Side-chain changes in a nanobody modelled against a Pantoea toxin

The target is a toxin from Pantoea, possibly a single domain of it, with the sequence: MTLKISQEAQEDIHDIRRYTAKNWGKAKAIEYILQLQLTMKTLEKSPQLGIERDEIRAGARSFPCGRHIIFYRALADGIVVTAVLGQLQDPKRHL

The starting nanobody, numbered sequentially along its chain, is: QVQLQESGGGSVQAGGSLTLSCAASGYIDSIRAYGWFRQAPGKENEGVAAIVRRIDFTTYADSVKGRFTISRDNAKDTVYLRMNSLKPEDTAIYYCASARRGTMYPGGFDYWGQGTQVTVSS

Backbone model:
Amino acid sequence: MTLKISQEAQEDIHDIRRYTAKNWGKAKAIEYILQLQLTMKTLEKSPQLGIERDEIRAGARSFPCGRHIIFYRALADGIVVTAVLGQLQDPKRHL
Amino acid sequence: QVQLQESGGGSVQAGGSLTLSCAASGYIDSIRAYGWFRQAPGKENEGVAAIVRRIDFTTYADSVKGRFTISRDNAKDTVYLRMNSLKPEDTAIYYCASARRGTMYPGGFDYWGQGTQVTVSS
């Protein structure tokens, strides 16, 4: 089983941690990053759970987690996470 | 640095349409996402629509889905917001913003335009 996270997605996760810690404190940031990581692990085991996003790029899939959307594609045995993008709702009000 | 300039605001009656434009200049290769935000008097800044540059993923606030369309002109470095079926509650100053990262809430956008007024009368 392989869970790869692209450089761009790693930067996304770092930014999410920083923003969450700044606005809701370190404990909430740790909790939220764990939620993202656990979701990525679930997708690694079951890549078909995400919505097909072939209109973006062939083989792309997306799956919501909290106030973010995880973008990934399937590998032979696992996934590569390509982006973790925020939704437009202000996370200060909804995390 | 990135500079953003909005245009296309104005007054329209309910049910009408407007298209906003946002011209980007400067270090535009650094831009990962463009967003449209709005702020009515006495209210919070609200995300309206965003587009991720390279993958053209679009997202919308629930209040505007089906009525508003964000799009991008690759050749002109311009982002558009086509607004149809306008309602009085859409009245606000609309801001174009850009982000170097995939964070699409207001705190994640690095550069902002000056805003353009949209007024929808009943």

All structures and outcomes described here come from computational prediction, and none has been tested by experiment.

The first variant combines I55L in CDR2 with R101S in CDR3, and is a far better predicted binder than the starting design. Ile55 lies against the target's Ile56, and leucine keeps that contact while also reaching target Arg57. Arg101 forms a salt bridge with Asp15 on a target helix, whereas the much shorter serine stays in contact with that aspartate through a hydrogen bond. Elsewhere, the binder's Arg32 gains a hydrogen bond to the backbone of target Glu8, its Arg54 gains a backbone hydrogen bond to target Arg57, and its Thr59 meets target Gln87. The loops may simply seat more closely, but this variant cannot apportion the gain between the two changes. Both are carried forward, and the design becomes the reference, the running best against which each new variant is compared.

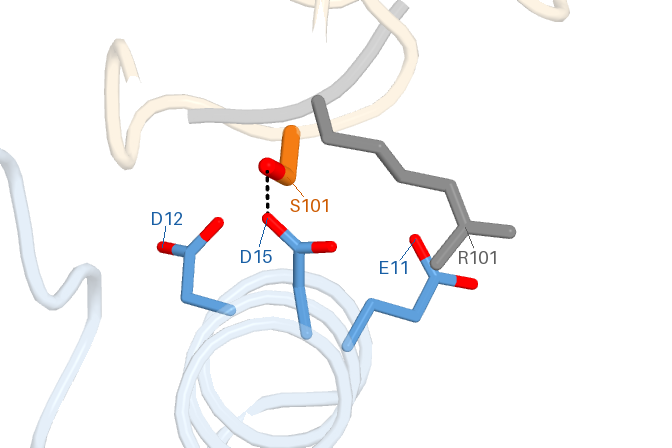
R101S near target Glu11, Asp12 and Asp15, with the old side chain in gray, the new one in orange and target residues in blue. Only one of the repeated predictions is pictured each time, with dashes for its possible hydrogen bonds; the text counts only contacts that most of the models share.

With T103Y in CDR3, the nanobody is much less likely to bind, by the model. In the reference, Thr103 nestles against target Asp12 and Ile16 and forms a hydrogen bond with Asp15. The tyrosine variant cannot be placed reliably on the target, so there are no new contacts to examine. A large aromatic ring probably does not fit where threonine sits so close to the helix, and the reference is unchanged.

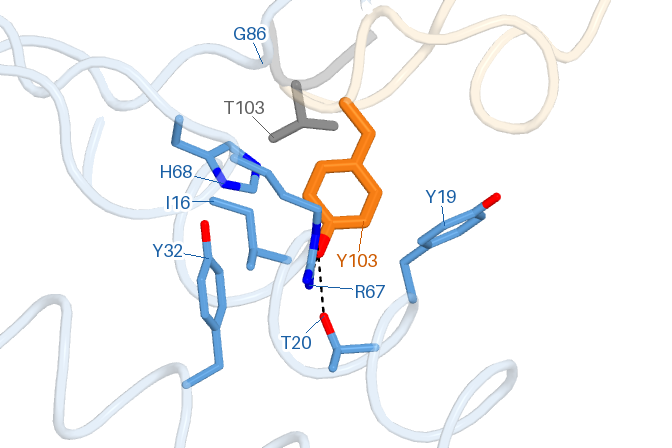
T103Y, with surrounding target residues including Ile16, Tyr19 and His68.

Pairing T103D with G107L, also in CDR3, leaves the design far behind in the prediction, and neither change is kept. No dependable arrangement of the complex emerges. Aspartate would replace the hydroxyl of Thr103 with a negative charge beside target Asp12 and Asp15, where repulsion is plausible. Gly107 has no persistent contact with the target, though leucine could crowd or stiffen the loop. The two effects cannot be separated.

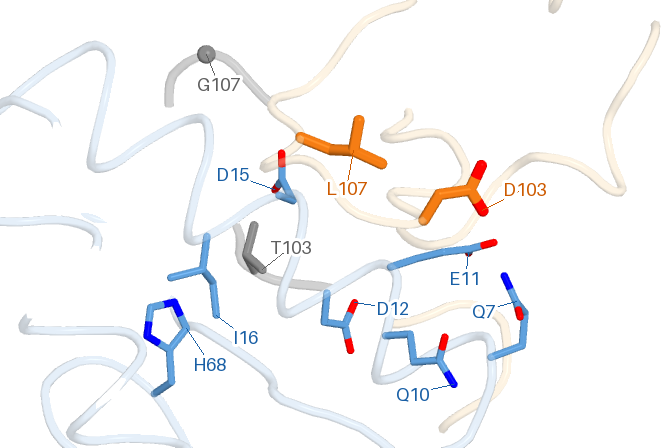
T103D and G107L laid onto the earlier design's pose, with target residues including Asp12, Asp15 and Ile16.

The variant carrying V52A in CDR2 and T103I is a much poorer predicted binder. Val52 rests on Leu85 in a target strand, which the smaller alanine only grazes. Ile103 contacts target Asp15 and Tyr19 in place of Asp12 and Ile16, and has no hydroxyl to bond with Asp15. The binder's Tyr105 picks up target Pro91, but the hydrogen bonds recently gained by Arg32 and Arg54 disappear, as does the contact between Leu55 and target Arg57. Thinner hydrophobic packing and the missing hydroxyl could both contribute. The reference stands.

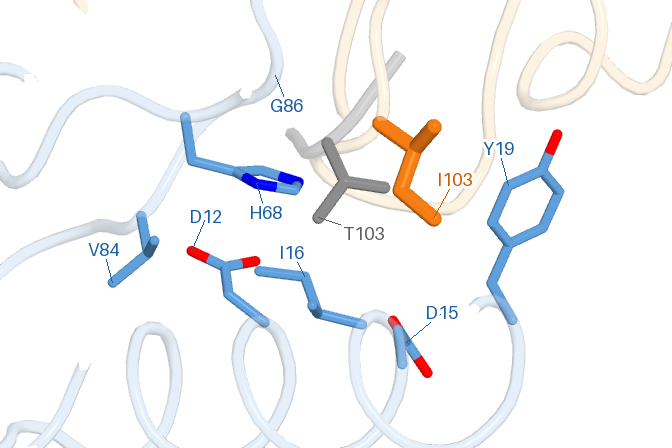
T103I, with target residues including Asp12, Asp15, Ile16 and Tyr19.

R32S in CDR1, together with M104W in CDR3, comes out behind in the prediction. The binder's Arg32 forms salt bridges with target Glu8 and Asp12 and bonds to the Glu8 backbone, while Met104 lies along target Gly86 and Gln87. Neither the short serine nor the bulky tryptophan holds a consistent contact. Binder Arg54 now pairs with Asp12, and Leu55 trades target Arg57 for Phe71 and Leu85. This rearrangement apparently does not make up for the lost contacts, and both changes are dropped.

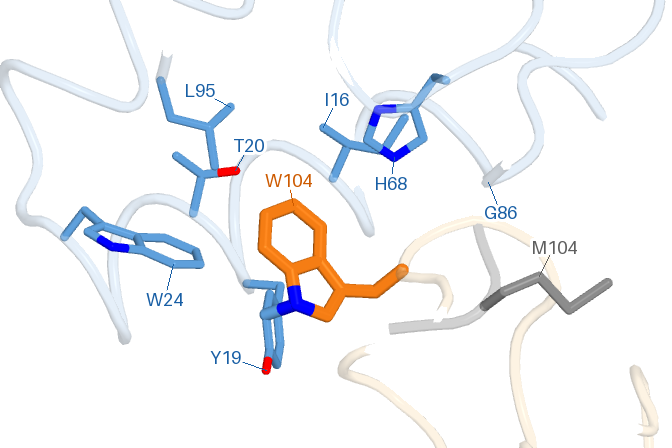
M104W, with target residues including Tyr19, Trp24, His68 and Gly86.

F57N in CDR2 makes the nanobody far less likely to bind, by the model. The binder's Phe57 covers a hydrophobic patch formed by Ile69, Phe71 and Leu85 on the target's strands. With asparagine, the prediction does not settle on a trustworthy complex. A small polar amide is presumably a poor substitute for a ring on this surface, so phenylalanine stays.

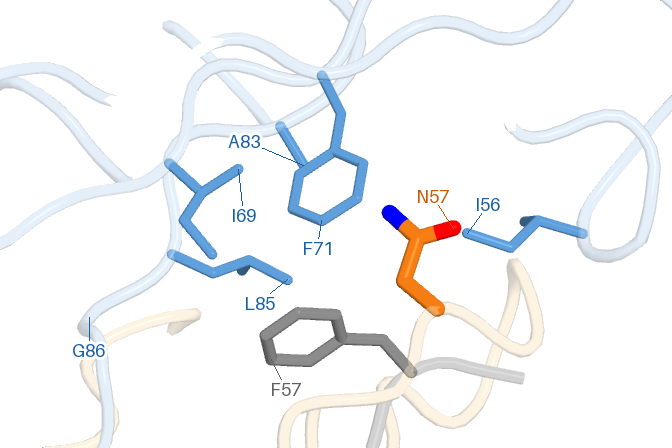
F57N, with target residues including Ile69, Phe71 and Leu85.

A much poorer predicted binder results from L55D. Leu55 leans on target Ile56 and Arg57, and the aspartate variant has no reliably defined position on the target. Although a carboxylate might seem a natural partner for Arg57, the result suggests that nonpolar contact matters more here, and that a charge beside Ile56 is costly. Leucine is retained.

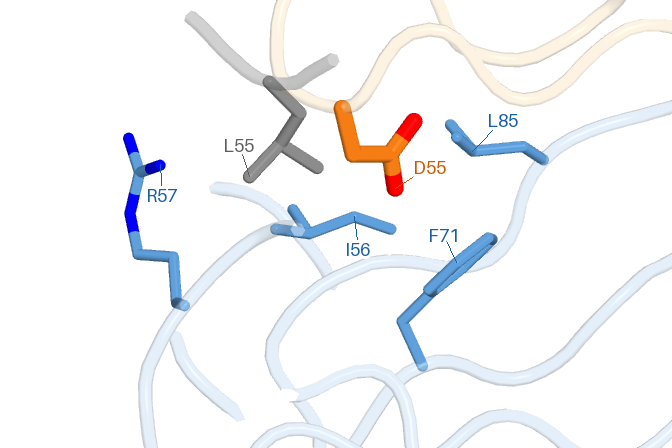
L55D, with target Ile56, Arg57, Phe71 and Leu85.

The Y105F variant, altered in CDR3, falls behind the reference in the prediction. Tyr105 touches target Ile16, Tyr19, His68 and Leu95, and forms a hydrogen bond with His68. Phenylalanine preserves the ring contacts with Ile16, Tyr19 and His68, but loses that bond and the contact with Leu95. The bond from binder Arg32 to the Glu8 backbone also goes. Since the side chains differ only by a hydroxyl, that group appears to be useful, and tyrosine stays.

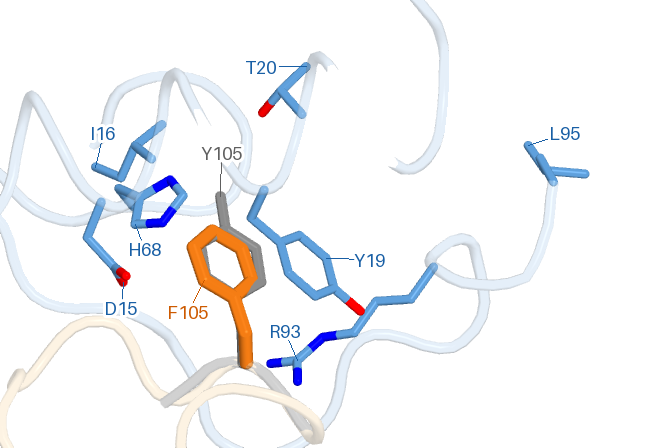
Y105F, with target residues including Ile16, Tyr19, His68 and Leu95.

With F57Y, the design is more likely to bind, by the model. Like phenylalanine, the tyrosine ring lies over target Phe71 and Leu85. It gives up the contact with Ile69 but gains a hydrogen bond to the backbone of target Gly86. Read alongside F57N, this suggests that a polar group helps here when it is carried on a ring that still covers the hydrophobic patch. The variant becomes the reference, now holding Leu55, Tyr57 and Ser101.

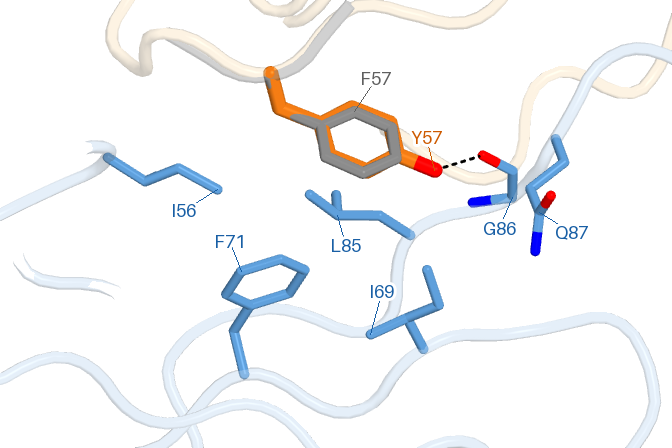
F57Y, with target residues including Phe71, Leu85 and Gly86.

R32K and Y105R together give a far poorer predicted binder. Lysine retains the charge of Arg32 but makes no lasting contact, giving up target Glu8 and Asp12. Arg105 forms a salt bridge with target Asp15 and still touches Tyr19, yet lacks the tyrosine's contact with Ile16 and its bond to His68. Further salt bridges appear, from binder Glu44 to target Lys92 and from binder Arg54 to target Asp12, while the backbone of binder Gly102 loses its bond to Asp12. New charge pairs do not seem to compensate for the close fit they replace, and neither change is adopted.

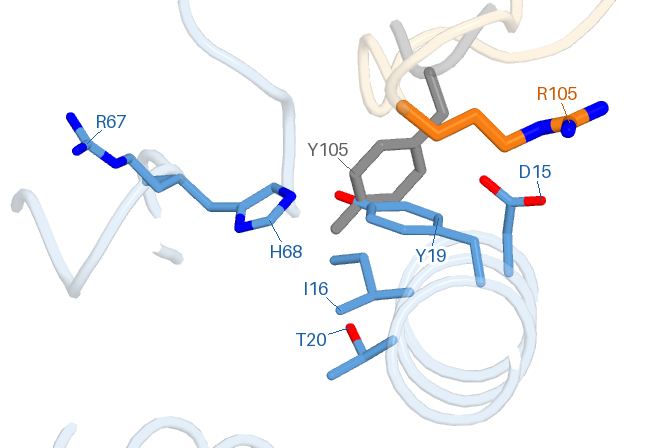
Y105R, with target residues including Asp15, Ile16, Tyr19 and His68.

G107D comes out ahead in the prediction. In the current reference, Gly107 only brushes target Tyr19. Aspartate rests against that tyrosine and forms salt bridges with target Arg18 and Lys22. The helix is acidic around Asp12 and Asp15 but basic at this end, so a carboxylate probably extends the interface onto charges that glycine cannot engage. Asp107 joins the earlier changes in the new reference.

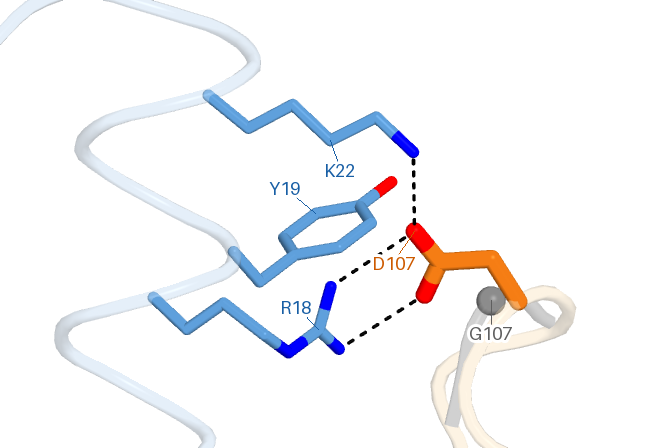
G107D, with target Arg18, Tyr19 and Lys22.

Introduced alone, T103I yields a much poorer predicted binder. Thr103 contacts target Asp12, Asp15 and Ile16 and bonds to Asp15, whereas isoleucine keeps only Ile16. Binder Arg32 loses its close contact and backbone bond with Glu8, Leu55 loses target Arg57, and Arg54 pairs with Asp12. Isoleucine is branched like threonine but larger and without a hydroxyl, so the site seems to need a small, uncharged hydrogen-bond donor. That reading also fits the tyrosine and aspartate variants. Threonine remains.

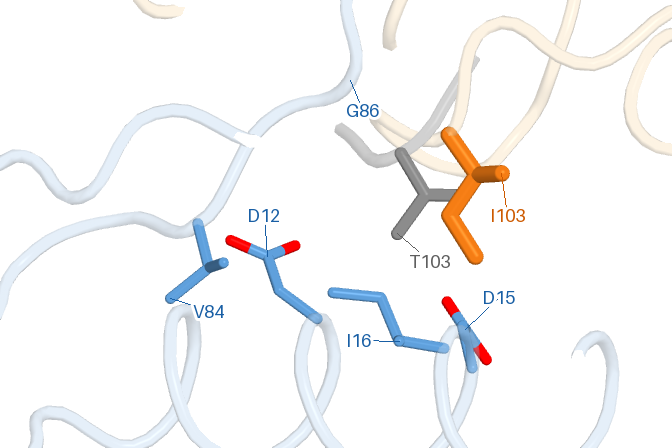
T103I, with target Asp12, Asp15, Ile16, Val84 and Gly86.

L55I, which restores the starting residue, puts the design far behind the reference in the prediction. Isoleucine still touches target Ile56 but meets Phe71 and Leu85 instead of Arg57, and the nanobody shifts on the target. Its Arg54 loses the backbone bond to target Arg57 and engages Glu8 and Asp12, while Arg32 loses its bond to the Glu8 backbone. Hydrophobicity alone is therefore not enough, and the shape of leucine appears to help position CDR2. The result suggests that I55L contributed to the first variant's gain, although the background now differs. Leucine is kept.

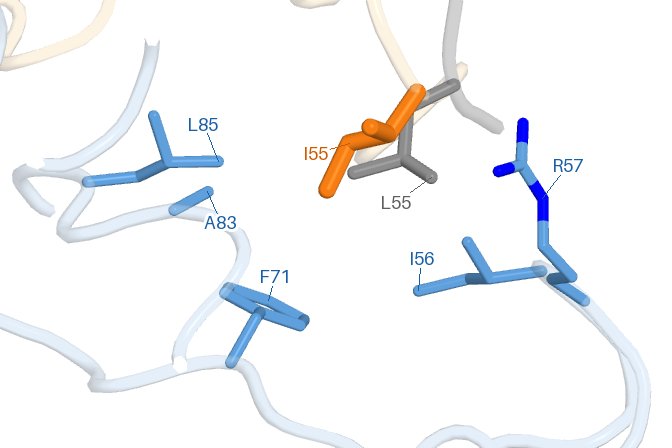
L55I, with target residues including Ile56, Arg57, Phe71 and Leu85.

The combination of T103I and M104L is far less likely to bind, by the model. Ile103 touches target Asp15 and Ile16 but loses Asp12 and the hydrogen bond to Asp15. Leu104 contacts target Gly86, as methionine does. Binder Asp107 gains a hydrogen bond to Tyr19, but Arg32 loosens from Glu8 and Ala50 parts from target Leu88. T103I produces a large setback by itself, so it could account for this one, and leucine does not rescue it. The reference is unchanged.

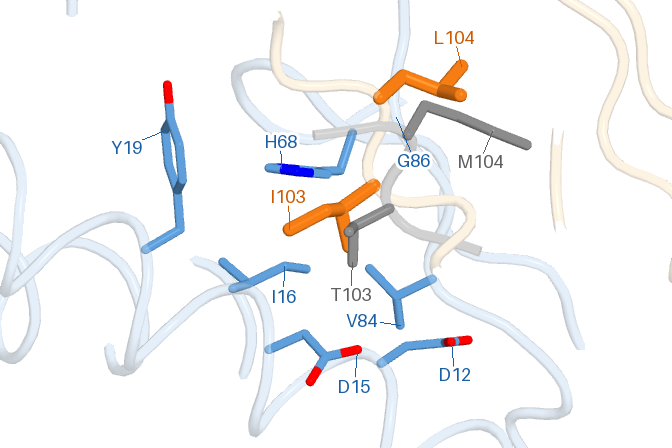
T103I and M104L, with target residues including Asp15, Ile16 and Gly86.

M104L on its own is a poorer predicted binder. Both side chains lie against target Gly86, so the local contacts do not explain the difference. Further away, the bond from binder Arg32 to the Glu8 backbone is lost. The flexible, unbranched methionine may fit this spot more easily than leucine or tryptophan, and it stays.

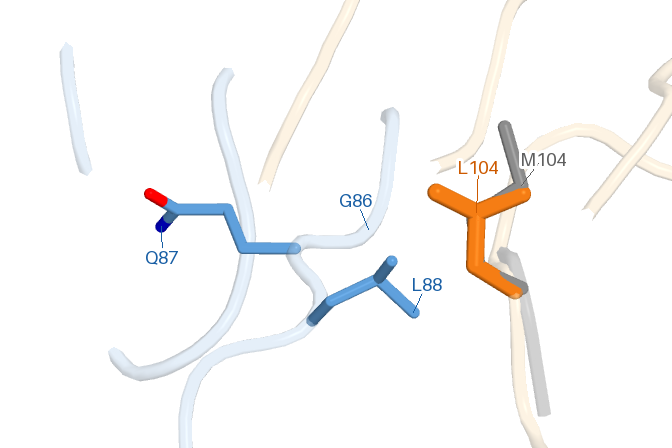
M104L, with target Gly86, Gln87 and Leu88.

R32K alone comes out far behind in the prediction and is not adopted. Lysine forms a salt bridge with target Glu11 in place of arginine's contacts with Glu8 and Asp12. Binder Arg54 engages both of those residues and the backbone of target Thr82. In CDR3, Gly102 loses its backbone bond to Asp12 and Thr103 loses its hold on Asp15. Positive charge alone evidently does not suffice. The broad guanidinium of arginine, which can bridge a backbone carbonyl and a carboxylate at once, probably anchors the nanobody in a way that neither lysine nor serine can.

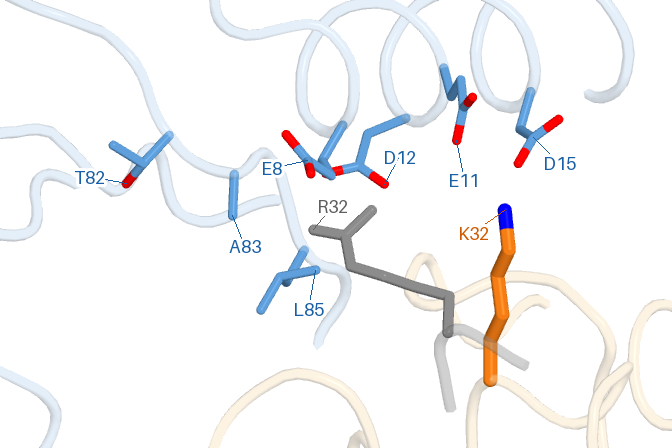
R32K, with target residues including Glu8, Glu11, Asp12 and Asp15.

The best design overall carries I55L, F57Y, R101S and G107D. It is a far better predicted binder than the starting nanobody, and its interface is modelled with confidence. Its sequence is: QVQLQESGGGSVQAGGSLTLSCAASGYIDSIRAYGWFRQAPGKENEGVAAIVRRLDYTTYADSVKGRFTISRDNAKDTVYLRMNSLKPEDTAIYYCASARSGTMYPDGFDYWGQGTQVTVSS

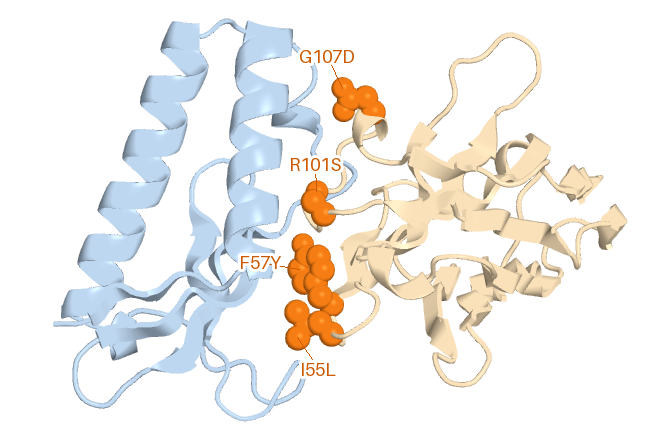
The whole final complex, with the target in pale blue, the binder in pale orange and the side chains that differ from the start as orange spheres.

The predictions favor a binder that matches the changing chemistry along the target's helix while covering the hydrophobic strands beside it. On the helix, they favor arginine at binder position 32 for Glu8 and Asp12, threonine at 103 for Asp15 and Ile16, and aspartate at 107 for Arg18 and Lys22. Tyrosine at 105 supplies both a ring for Ile16 and Tyr19 and a hydroxyl for His68. Serine at 101 also bonds to Asp15, though its contribution is never isolated. On the strands and adjoining loops, the favored residues are leucine at 55 for target Ile56 and Arg57, tyrosine at 57 for Phe71, Leu85 and the Gly86 backbone, and methionine at 104 beside Gly86. Valine at 52 adds cover for Leu85, but is likewise not tested alone.

The predictions disfavor bulk or loss of the hydroxyl at 103, a small polar residue in place of the ring at 57, and a negative charge at 55. Even conservative substitutions fare poorly, including lysine at 32, isoleucine at 55, leucine at 104 and phenylalanine at 105. Salt bridges are favored where they add to the existing fit, as at 107, and are a poor exchange for the hydrogen bonds and close packing that appear to hold the nanobody in place.